Researcher: The target is ribonuclease VapC1 from Aquifex aeolicus: MNSEKVFVDGNVIVDIFDERRVNHKYSVQAIRILLANKFDLLTSSDLITTVYYVLSKIDKKKALSDIKEVVNILEIIPFGKAEVEKAIELMEGDKNFKDLEDTLQYVLAKKEGCKLILSNDKSFYSPDIEVLTTEEFCERWNTL

The starting antibody Fv, with heavy (HC) and light (LC) chains each numbered sequentially, is: VH: QITLKESGPTLVKPTQTLTLTCTVSGFSLTSYFVHWIRQPPGKALEWLGVIILVRINIYNAAFMSRLTITKDNSKNQVVLTMNNMDPVDTATYYCARTTKIRDESQYWGQGTLVTVSS VL: DIQMTQSPSSLSASVGDRVTITCKASQDIYKYVAWYQQKPGKAPKLLIYDASSLQTGVPDRFSGSGYGTDFTFTISSLQPEDIATYFCQQVRIYQLTFGQGTKLEIK

In silico complex, binder last:
Amino acid sequence: MNSEKVFVDGNVIVDIFDERRVNHKYSVQAIRILLANKFDLLTSSDLITTVYYVLSKIDKKKALSDIKEVVNILEIIPFGKAEVEKAIELMEGDKNFKDLEDTLQYVLAKKEGCKLILSNDKSFYSPDIEVLTTEEFCERWNTL
Amino acid sequence: QITLKESGPTLVKPTQTLTLTCTVSGFSLTSYFVHWIRQPPGKALEWLGVIILVRINIYNAAFMSRLTITKDNSKNQVVLTMNNMDPVDTATYYCARTTKIRDESQYWGQGTLVTVSS
Amino acid sequence: DIQMTQSPSSLSASVGDRVTITCKASQDIYKYVAWYQQKPGKAPKLLIYDASSLQTGVPDRFSGSGYGTDFTFTISSLQPEDIATYFCQQVRIYQLTFGQGTKLEIK
């Protein structure tokens, strides 16, 4: 079965578990919409460890529990040398790719055939896969 | 041994709020999804909702204005709250577990009959 | 949402008979249908998932088939302990929905 795939950036995942963050409400709503409407949600193993690091500064035991829950709703994309090399190649050949971490996430989203990247990093560059903030996603969904 | 057990009042007056607790054993609420389903006497099953993450719920649209489902992973509890009860809400209420978000319910509680009358 | 229309609403059959119950979905749900047995005063018990996969511990006289919108549940040789209400459920899209049930009785 062909479900539309959405790549979820780490800042969106952190938003869900920290209600003090500006985008908390939009990120919760965006993920709810996606789960209710048969979208497949993906993220990278690298982003999972980054999310754990951020949440553990608040409450280490809760952070691990949060990770256990979120890996049940997200597919984890593995990567290795080939994906890292592709990200480096893109940065060397296209100056719009300014951040290696973001570029790697783009490479992984492209490899898995994601139709959307959901990220609240306004500097996230993608030449072809659409990037929406969680607020932009929610606003678009409200207009049908 | 995987178990789910519904507990709470069996008689509620019209307009009151119903609170039911599903207590689970043999599995972690961080790894599985608990749904609430009800069955009016002699009628079909009605899916009420699911709690996916502490802050993410999906509800049946017909009930969403008066329905809240919460969970406490450390207490092994999933709580249903339904406001403004009416005699038509008389039903057996079940909690049930699924492995995937959109999945069949393999494990069910025994159910609790809630009667709404004066 | 997706409506599940189940037929017949009731059925009377003899021990040893082949029993067939159908569900029709209002939209394409691919293989994402489950079948449950519910005996009086008891919680539902899962029999069939993914249209045709038999749940562990369920006798092989129970089977299911179908894809898309039309689904069939079969008891190949009815036994006395099979007296129950049977119903289908679609699990493709929230909100999840059940058929209205088929009450099965022995003649």
């Amino acid at each position: 079965m062909n479900s539309e795939k959405v790549f979820v950036d780490g800042n969106v995942i952190v938003d869900i578990f920290d209600e003090r963050r500006v985008n908390h409400k939009y990120s919760v709503q965006a993920i709810r919409i996606l789960l209710a409407n048969k979208f497949d949600l993906l993220t990278s193993s690298d982003l999972i460890t980054t999310v754990y690091y951020v949440l553990s500064k608040i409450d280490k035991k809760k952070a691990l529990s949060d990770i256990k829950e979120v890996v049940n709703i997200l597919e984890i994309i593995p990567f290795g040398k080939a994906e890292v090399e592709k990200a480096i190649e893109l940065m060397e050949g296209d100056k719009n790719f300014k951040d290696l971490e973001d570029t790697l996430q783009y490479v992984l989203a492209k490899k898995e055939g994601c139709k959307l990247i959901l990220s609240n990093d306004k500097s996230f560059y993608s030449p072809d896969i659409e990037v929406l903030t969680t607020e932009e996603f929610c606003e678009r969904w409200n207009t049908l | 041994q995987i178990t789910l057990k519904e507990s709470g009042p069996t008689l509620v007056k019209p307009t009151q709020t119903l609170t039911l607790t599903c207590t689970v054993s043999g599995f972690s609420l961080t790894s599985y999804f608990v749904h609430w389903i009800r069955q009016p006497p002699g009628k079909a099953l009605e899916w009420l909702g699911v709690i996916i993450l502490v802050r993410i719920n999906i509800y049946n649209a017909a009930f969403m204005s008066r329905l809240t489902i919460t969970k406490d992973n450390s207490k092994n509890q999933v709580v249903l709250t339904m406001n403004n009860m009416d005699p038509v809400d008389t039903a057996t209420y079940y909690c049930a577990r699924t492995t995937k978000i959109r999945d069949e319910s393999q494990y069910w509680g025994q159910g609790t009959l809630v009667t709404v009358s004066s | 949402d997706i409506q599940m229309t189940q037929s017949p609403s009731s059925l009377s059959a003899s021990v040893g008979d082949r029993v067939t119950i159908t569900c029709k979905a209002s939209q394409d749900i691919y293989k994402y249908v489950a079948w449950y047995q519910q005996k009086p005063g008891k919680a539902p018990k899962l029999l069939i998932y993914d249209a045709s996969s038999l749940q562990t511990g369920v006798p092989d006289r129970f089977s299911g088939s179908g894809y898309g919108t039309d689904f069939t549940f079969t008891i190949s040789s009815l036994q006395p302990e099979d007296i129950a209400t049977y119903f289908c459920q679609q699990v493709r899209i929230y909100q999840l929905t059940f058929g209205q049930g088929t009450k099965l009785e022995i003649k």

Modeller: All structures and binding changes here are computed predictions, not observations.

Researcher: Which way does HC L53N+V54N shift affinity?

Modeller: Downward, by prediction, so the starting design stays. In CDR-H2, HC L53 rests against target E69 and I73. Asparagine hydrogen-bonds to E69 but loses I73, while HC position 54 gives up its faint touch on E69. Lost hydrophobic contact may be the cost, though the two mutations aren't separated.

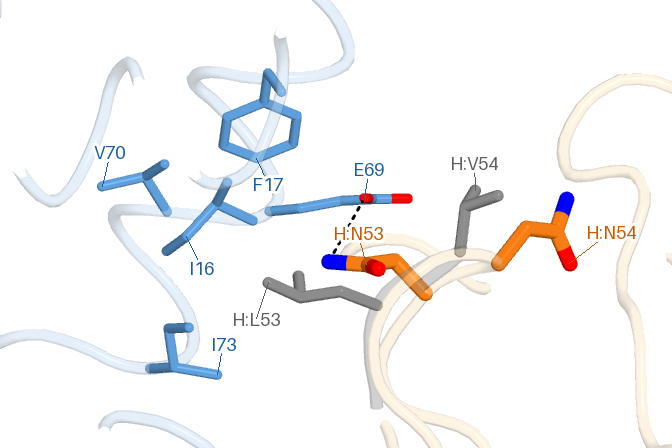
HC L53N+V54N near target F17, E69 and I73, with old side chains gray, new ones orange and target residues blue. These views use one predicted model apiece and draw its polar contacts as dashes; the text counts only contacts that most of the models share.

Researcher: Suppose we swap in HC I56W + LC Y30V. Is that an upgrade?

Modeller: No, a large predicted downgrade. HC I56 in CDR-H2 lies against target I31 and R32, and LC Y30 in CDR-L1 against target M1. The variant has no reliable placement on the target. Tryptophan may be too bulky beside that helix.

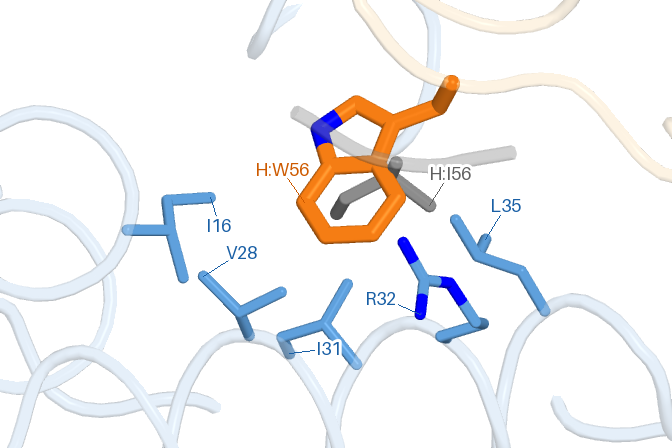
HC I56W near target I31, R32 and L35.

Researcher: What would you expect from HC T99N?

Modeller: Expect roughly unchanged binding, so threonine stays. Neither residue at this CDR-H3 position holds a contact with the target, and the gains and losses elsewhere may offset each other.

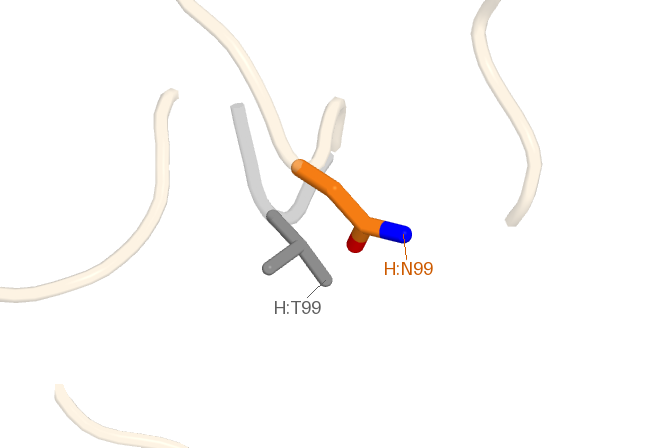
HC T99N, with no target residue near enough to draw.

Researcher: Predict the direction for HC T30Q+I56W.

Modeller: Steeply downward; modelled affinity falls far below the start. HC T30 in CDR-H1 originally touches target E69 and makes a backbone hydrogen bond to target N72, but the variant's pose is too uncertain to read. Both trials containing HC I56W fare this way, which casts suspicion on tryptophan without isolating it.

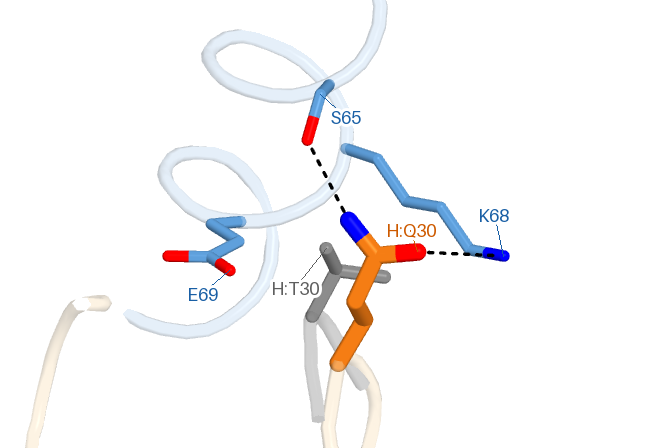
HC T30Q near target S65, K68 and E69.

Researcher: Would HC I52Y+L53N be an upgrade?

Modeller: No, a predicted downgrade. Tyrosine at HC 52 keeps the contact with target L35, while asparagine at HC 53 again keeps target E69 and loses I73. The repetition suggests that this patch prefers a nonpolar partner, although tyrosine's bulk could also matter.

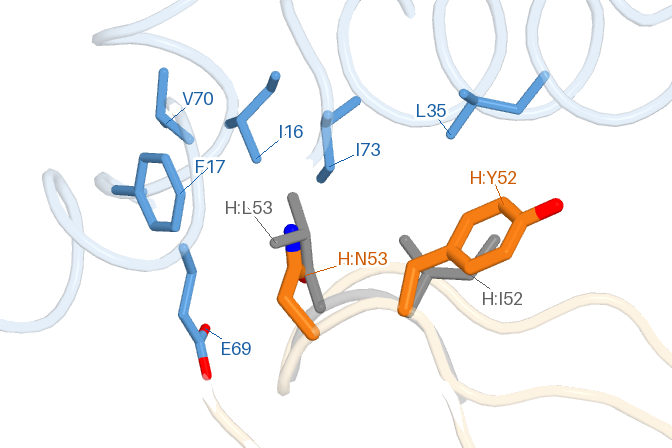
HC I52Y+L53N near target L35, E69 and I73.

Researcher: What should I expect with HC I58M?

Modeller: Expect weaker binding, probably, so isoleucine stays. This CDR-H2 residue sits on target R32 and A36, and methionine reaches target L35 as well. Its flexible chain may cost more to hold still than the added contact repays.

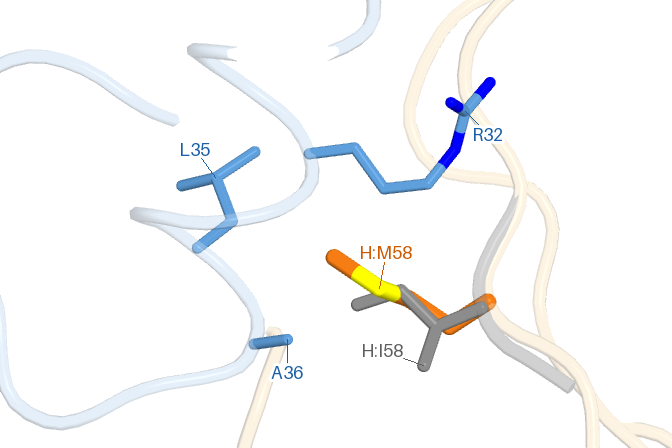
HC I58M beside target R32, L35 and A36.

Researcher: Where does HC K100H move affinity?

Modeller: Upward in the prediction, making this the best design so far. The CDR-H3 lysine has no lasting target contact, whereas histidine hydrogen-bonds to the backbone of target N72. Target K38 also changes partners, leaving HC R102 for a salt bridge with HC D103 and a backbone hydrogen bond from LC V91. The compact ring may help seat the whole loop.

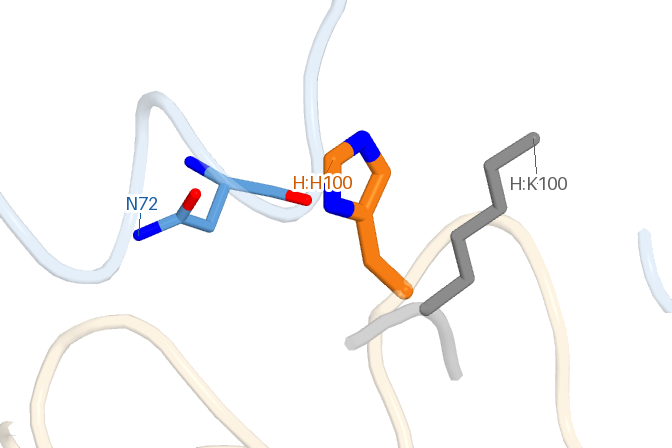
HC K100H beside target N72.

Researcher: Suppose we add HC V54P+D103S to that. An upgrade?

Modeller: No, a computed downgrade, and neither is kept. Proline only grazes target F17 and E69, losing valine's backbone hydrogen bond to E69; it has no backbone NH to donate. Serine lacks aspartate's charge and drops the salt bridge to target K38. Either loss could account for the result.

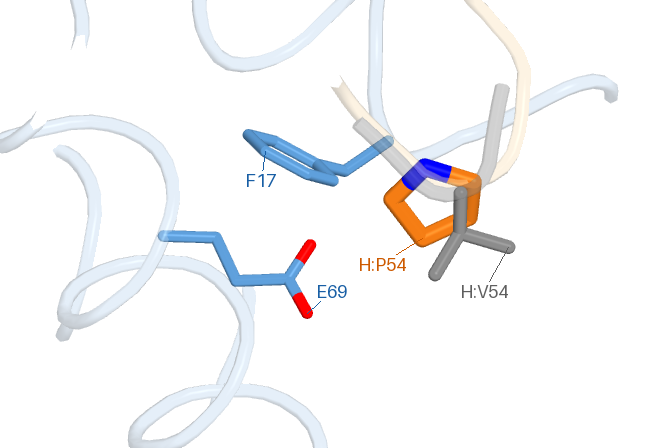
HC V54P near target F17 and E69.

Researcher: What would you expect of LC Y30N?

Modeller: Expect binding to weaken, though with some doubt, and tyrosine stays. It only brushes target M1 in this design, and asparagine only brushes target N2. Such marginal contacts explain little.

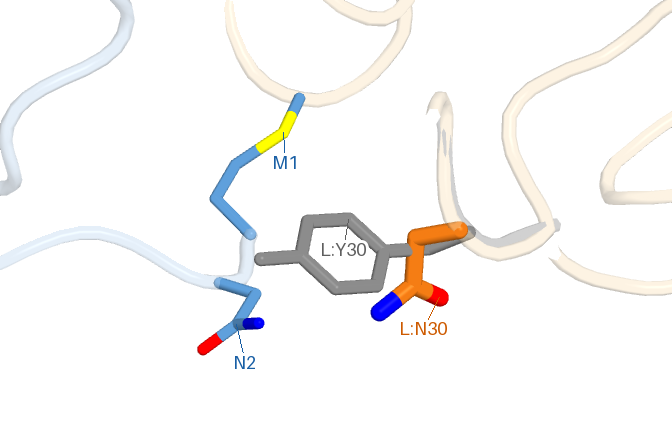
LC Y30N near target M1 and N2.

Researcher: Which direction does affinity take with LC V91T?

Modeller: Slightly upward, as modelled, so it joins the best design so far. Both residues at this CDR-L3 position bond through their backbone to target K38. Threonine adds a hydroxyl in a similar shape, but no new contact explains the gain.

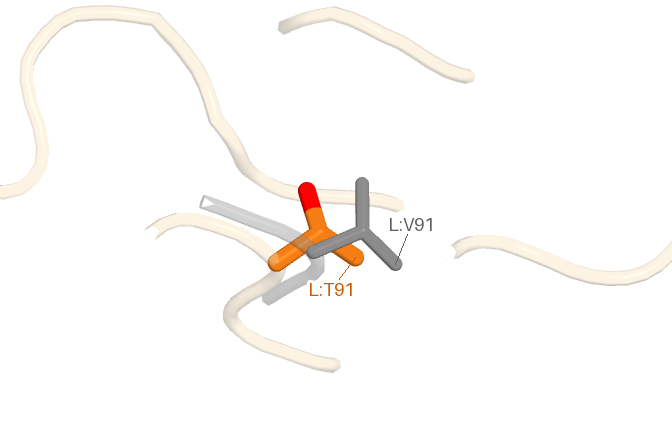
LC V91T, with no target residue close enough to show.

Researcher: Is HC Y32S+L53V an upgrade on that?

Modeller: No, a slight predicted downgrade, so both are left out. HC 32 in CDR-H1 has no stable target contact either way. Valine at HC 53 keeps target E69 and I73, consistent with a smaller nonpolar residue being tolerated better than asparagine, though the accompanying mutations blur the comparison.

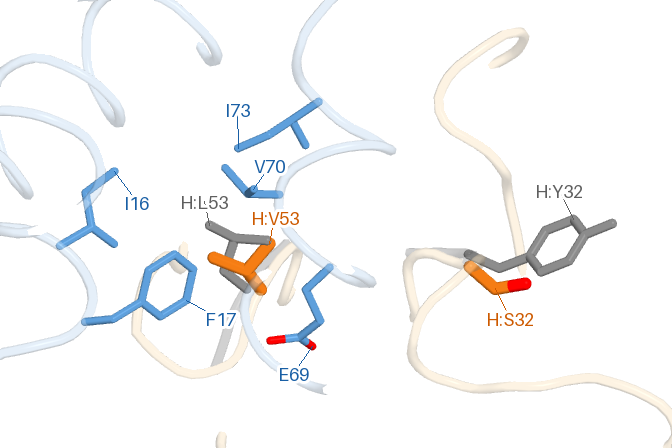
HC Y32S+L53V with target F17, E69 and I73.

Researcher: What would you expect if HC N57K+I101R were applied?

Modeller: Expect stronger binding; both carry forward. HC 57 in CDR-H2 retains its backbone hydrogen bond to target R32. In CDR-H3, HC I101 has no firm contact by this stage, while arginine forms a salt bridge with target D40. That pairing is plausible help, but neither mutation can take the credit alone.

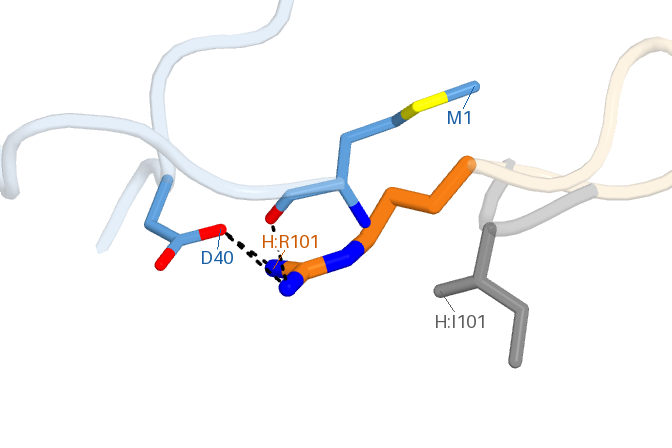
HC I101R near target M1 and D40.

Researcher: Predict how HC R55E shifts affinity.

Modeller: In neither direction; predicted affinity is about level, so it isn't adopted here. Arginine in CDR-H2 pairs with target E19 but sits near the positive target K62. Glutamate pairs with K62 and leans on target I16 and F17, but approaches the negative target D66. Each seems to bring both attraction and repulsion.

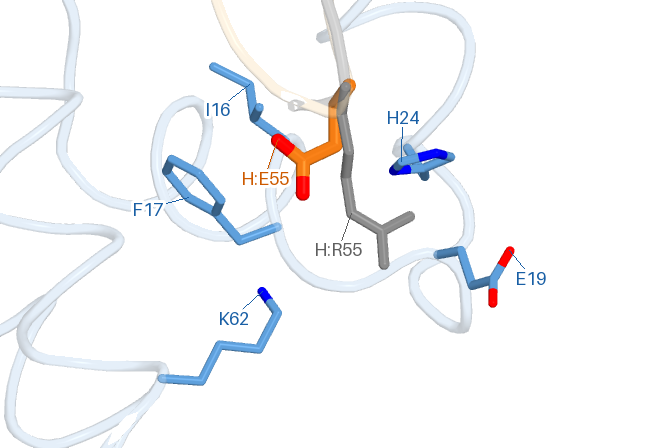
HC R55E near target I16, F17, E19 and K62.

Researcher: Suppose we use HC R101E + LC Y32S. Does binding improve?

Modeller: No, the prediction is more of a wash, and the best design so far stands. Glutamate loses the bridge to target D40, and serine in CDR-L1 loses tyrosine's contact with target M1. Either these are dispensable or shifts elsewhere compensate, which cautions against crediting that bridge for the earlier gain.

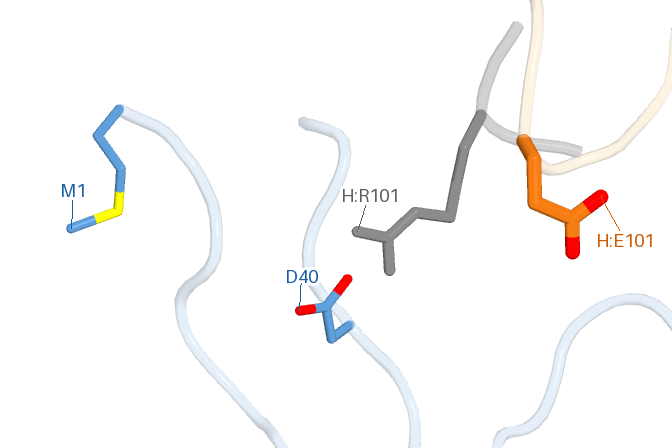
HC R101E with target M1 and D40.

Researcher: What do you expect from LC Q95P?

Modeller: Expect weaker binding, so glutamine stays. Neither residue engages the target steadily, so direct contacts don't explain it. Proline may constrain CDR-L3 unfavorably next to LC Y94, which does meet the target.

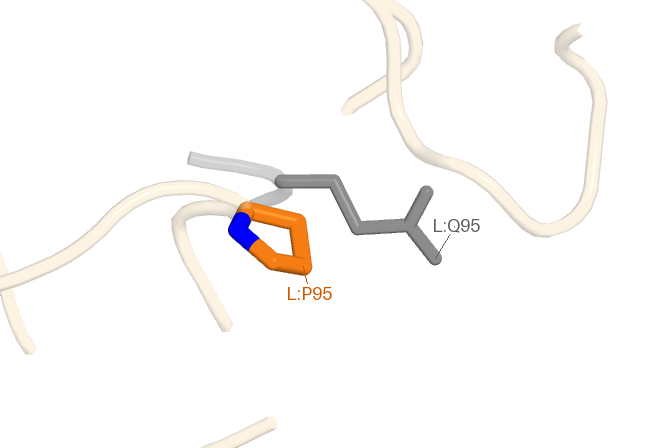
LC Q95P, with no target residue within drawing range.

Researcher: Which way does HC F33L+R55E take affinity?

Modeller: Upward, by prediction, and the pair enters the best design so far. In CDR-H1, phenylalanine presses on target I73, whereas leucine hardly reaches it, and HC I52 now contacts it. HC E55 lies against target I16, without arginine's bridge to target E19 or its closeness to target K62. Since R55E alone is neutral on the same background, F33L appears to matter, alone or in combination, perhaps by making room for CDR-H2.

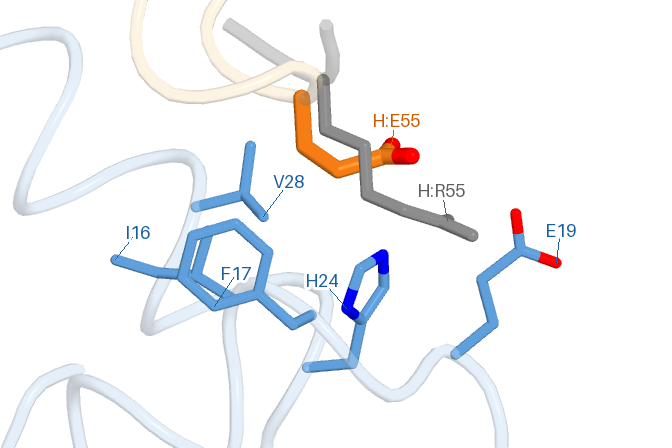
HC R55E near target I16, F17, E19 and H24.

Researcher: Would swapping in LC I93D be an upgrade?

Modeller: No, a modelled downgrade, so isoleucine stays. It rests on target N37 from CDR-L3. Aspartate loses that contact, and neighboring LC Y94 loses its backbone hydrogen bond with target A36. A charged group that prefers water may draw this stretch away from the target.

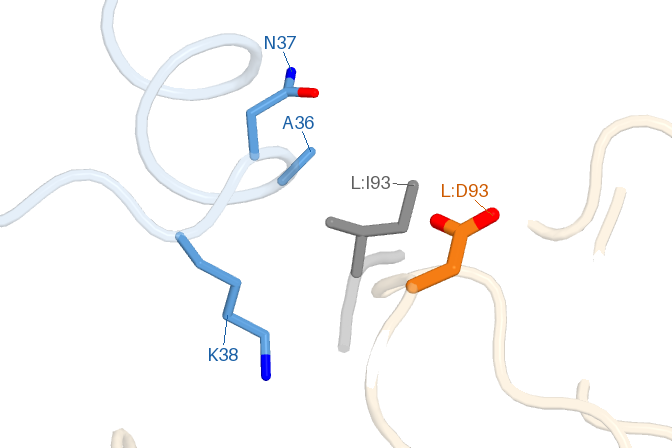
LC I93D near target A36, N37 and K38.

Researcher: Which design is best overall?

Modeller: The one carrying HC F33L+R55E+N57K+K100H+I101R and LC V91T. It is predicted to bind far better than the start, with a confidently modelled interface: VH: QITLKESGPTLVKPTQTLTLTCTVSGFSLTSYLVHWIRQPPGKALEWLGVIILVEIKIYNAAFMSRLTITKDNSKNQVVLTMNNMDPVDTATYYCARTTHRRDESQYWGQGTLVTVSS VL: DIQMTQSPSSLSASVGDRVTITCKASQDIYKYVAWYQQKPGKAPKLLIYDASSLQTGVPDRFSGSGYGTDFTFTISSLQPEDIATYFCQQTRIYQLTFGQGTKLEIK

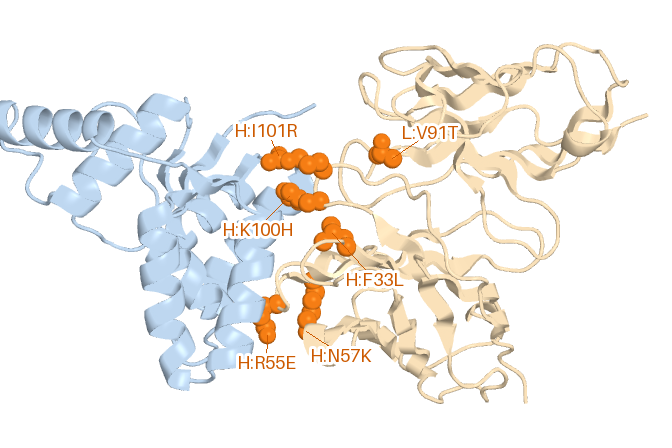
The final complex, with the target pale blue, the binder pale orange and side chains that differ from the start as orange spheres.

Researcher: What does this target want from a binder?

Modeller: The predictions favor medium-sized aliphatic side chains in CDR-H2 against the target's helices. HC I52, L53 and V54 together cover target F17, L35, V70 and I73, while HC I56 and I58 lie along the helix from target V28 to A36. Leucine at neighboring HC 33 is favored together with glutamate at HC 55.

Around that core, they favor well-placed polar groups. Histidine at HC 100, which ends up bonding to the backbone of target I73, is the clearest single gain. HC D103 pairs with target K38, and framework HC K71 and N73 meet target E69, though no trial varies those two. HC K57 and R101 are favored as a pair, but the bridge to target D40 looks optional. On the light chain, nonpolar LC I93 and aromatic Y94 cover target A36 to K38, and threonine at LC 91 helps slightly.

The predictions argue against aspartate at LC 93, proline at LC 95 and, less surely, methionine at HC 58 and asparagine at LC 30. From paired mutations only, they also disfavor proline at HC 54 with serine at HC 103, asparagine at HC 53 and, most strongly, tryptophan at HC 56.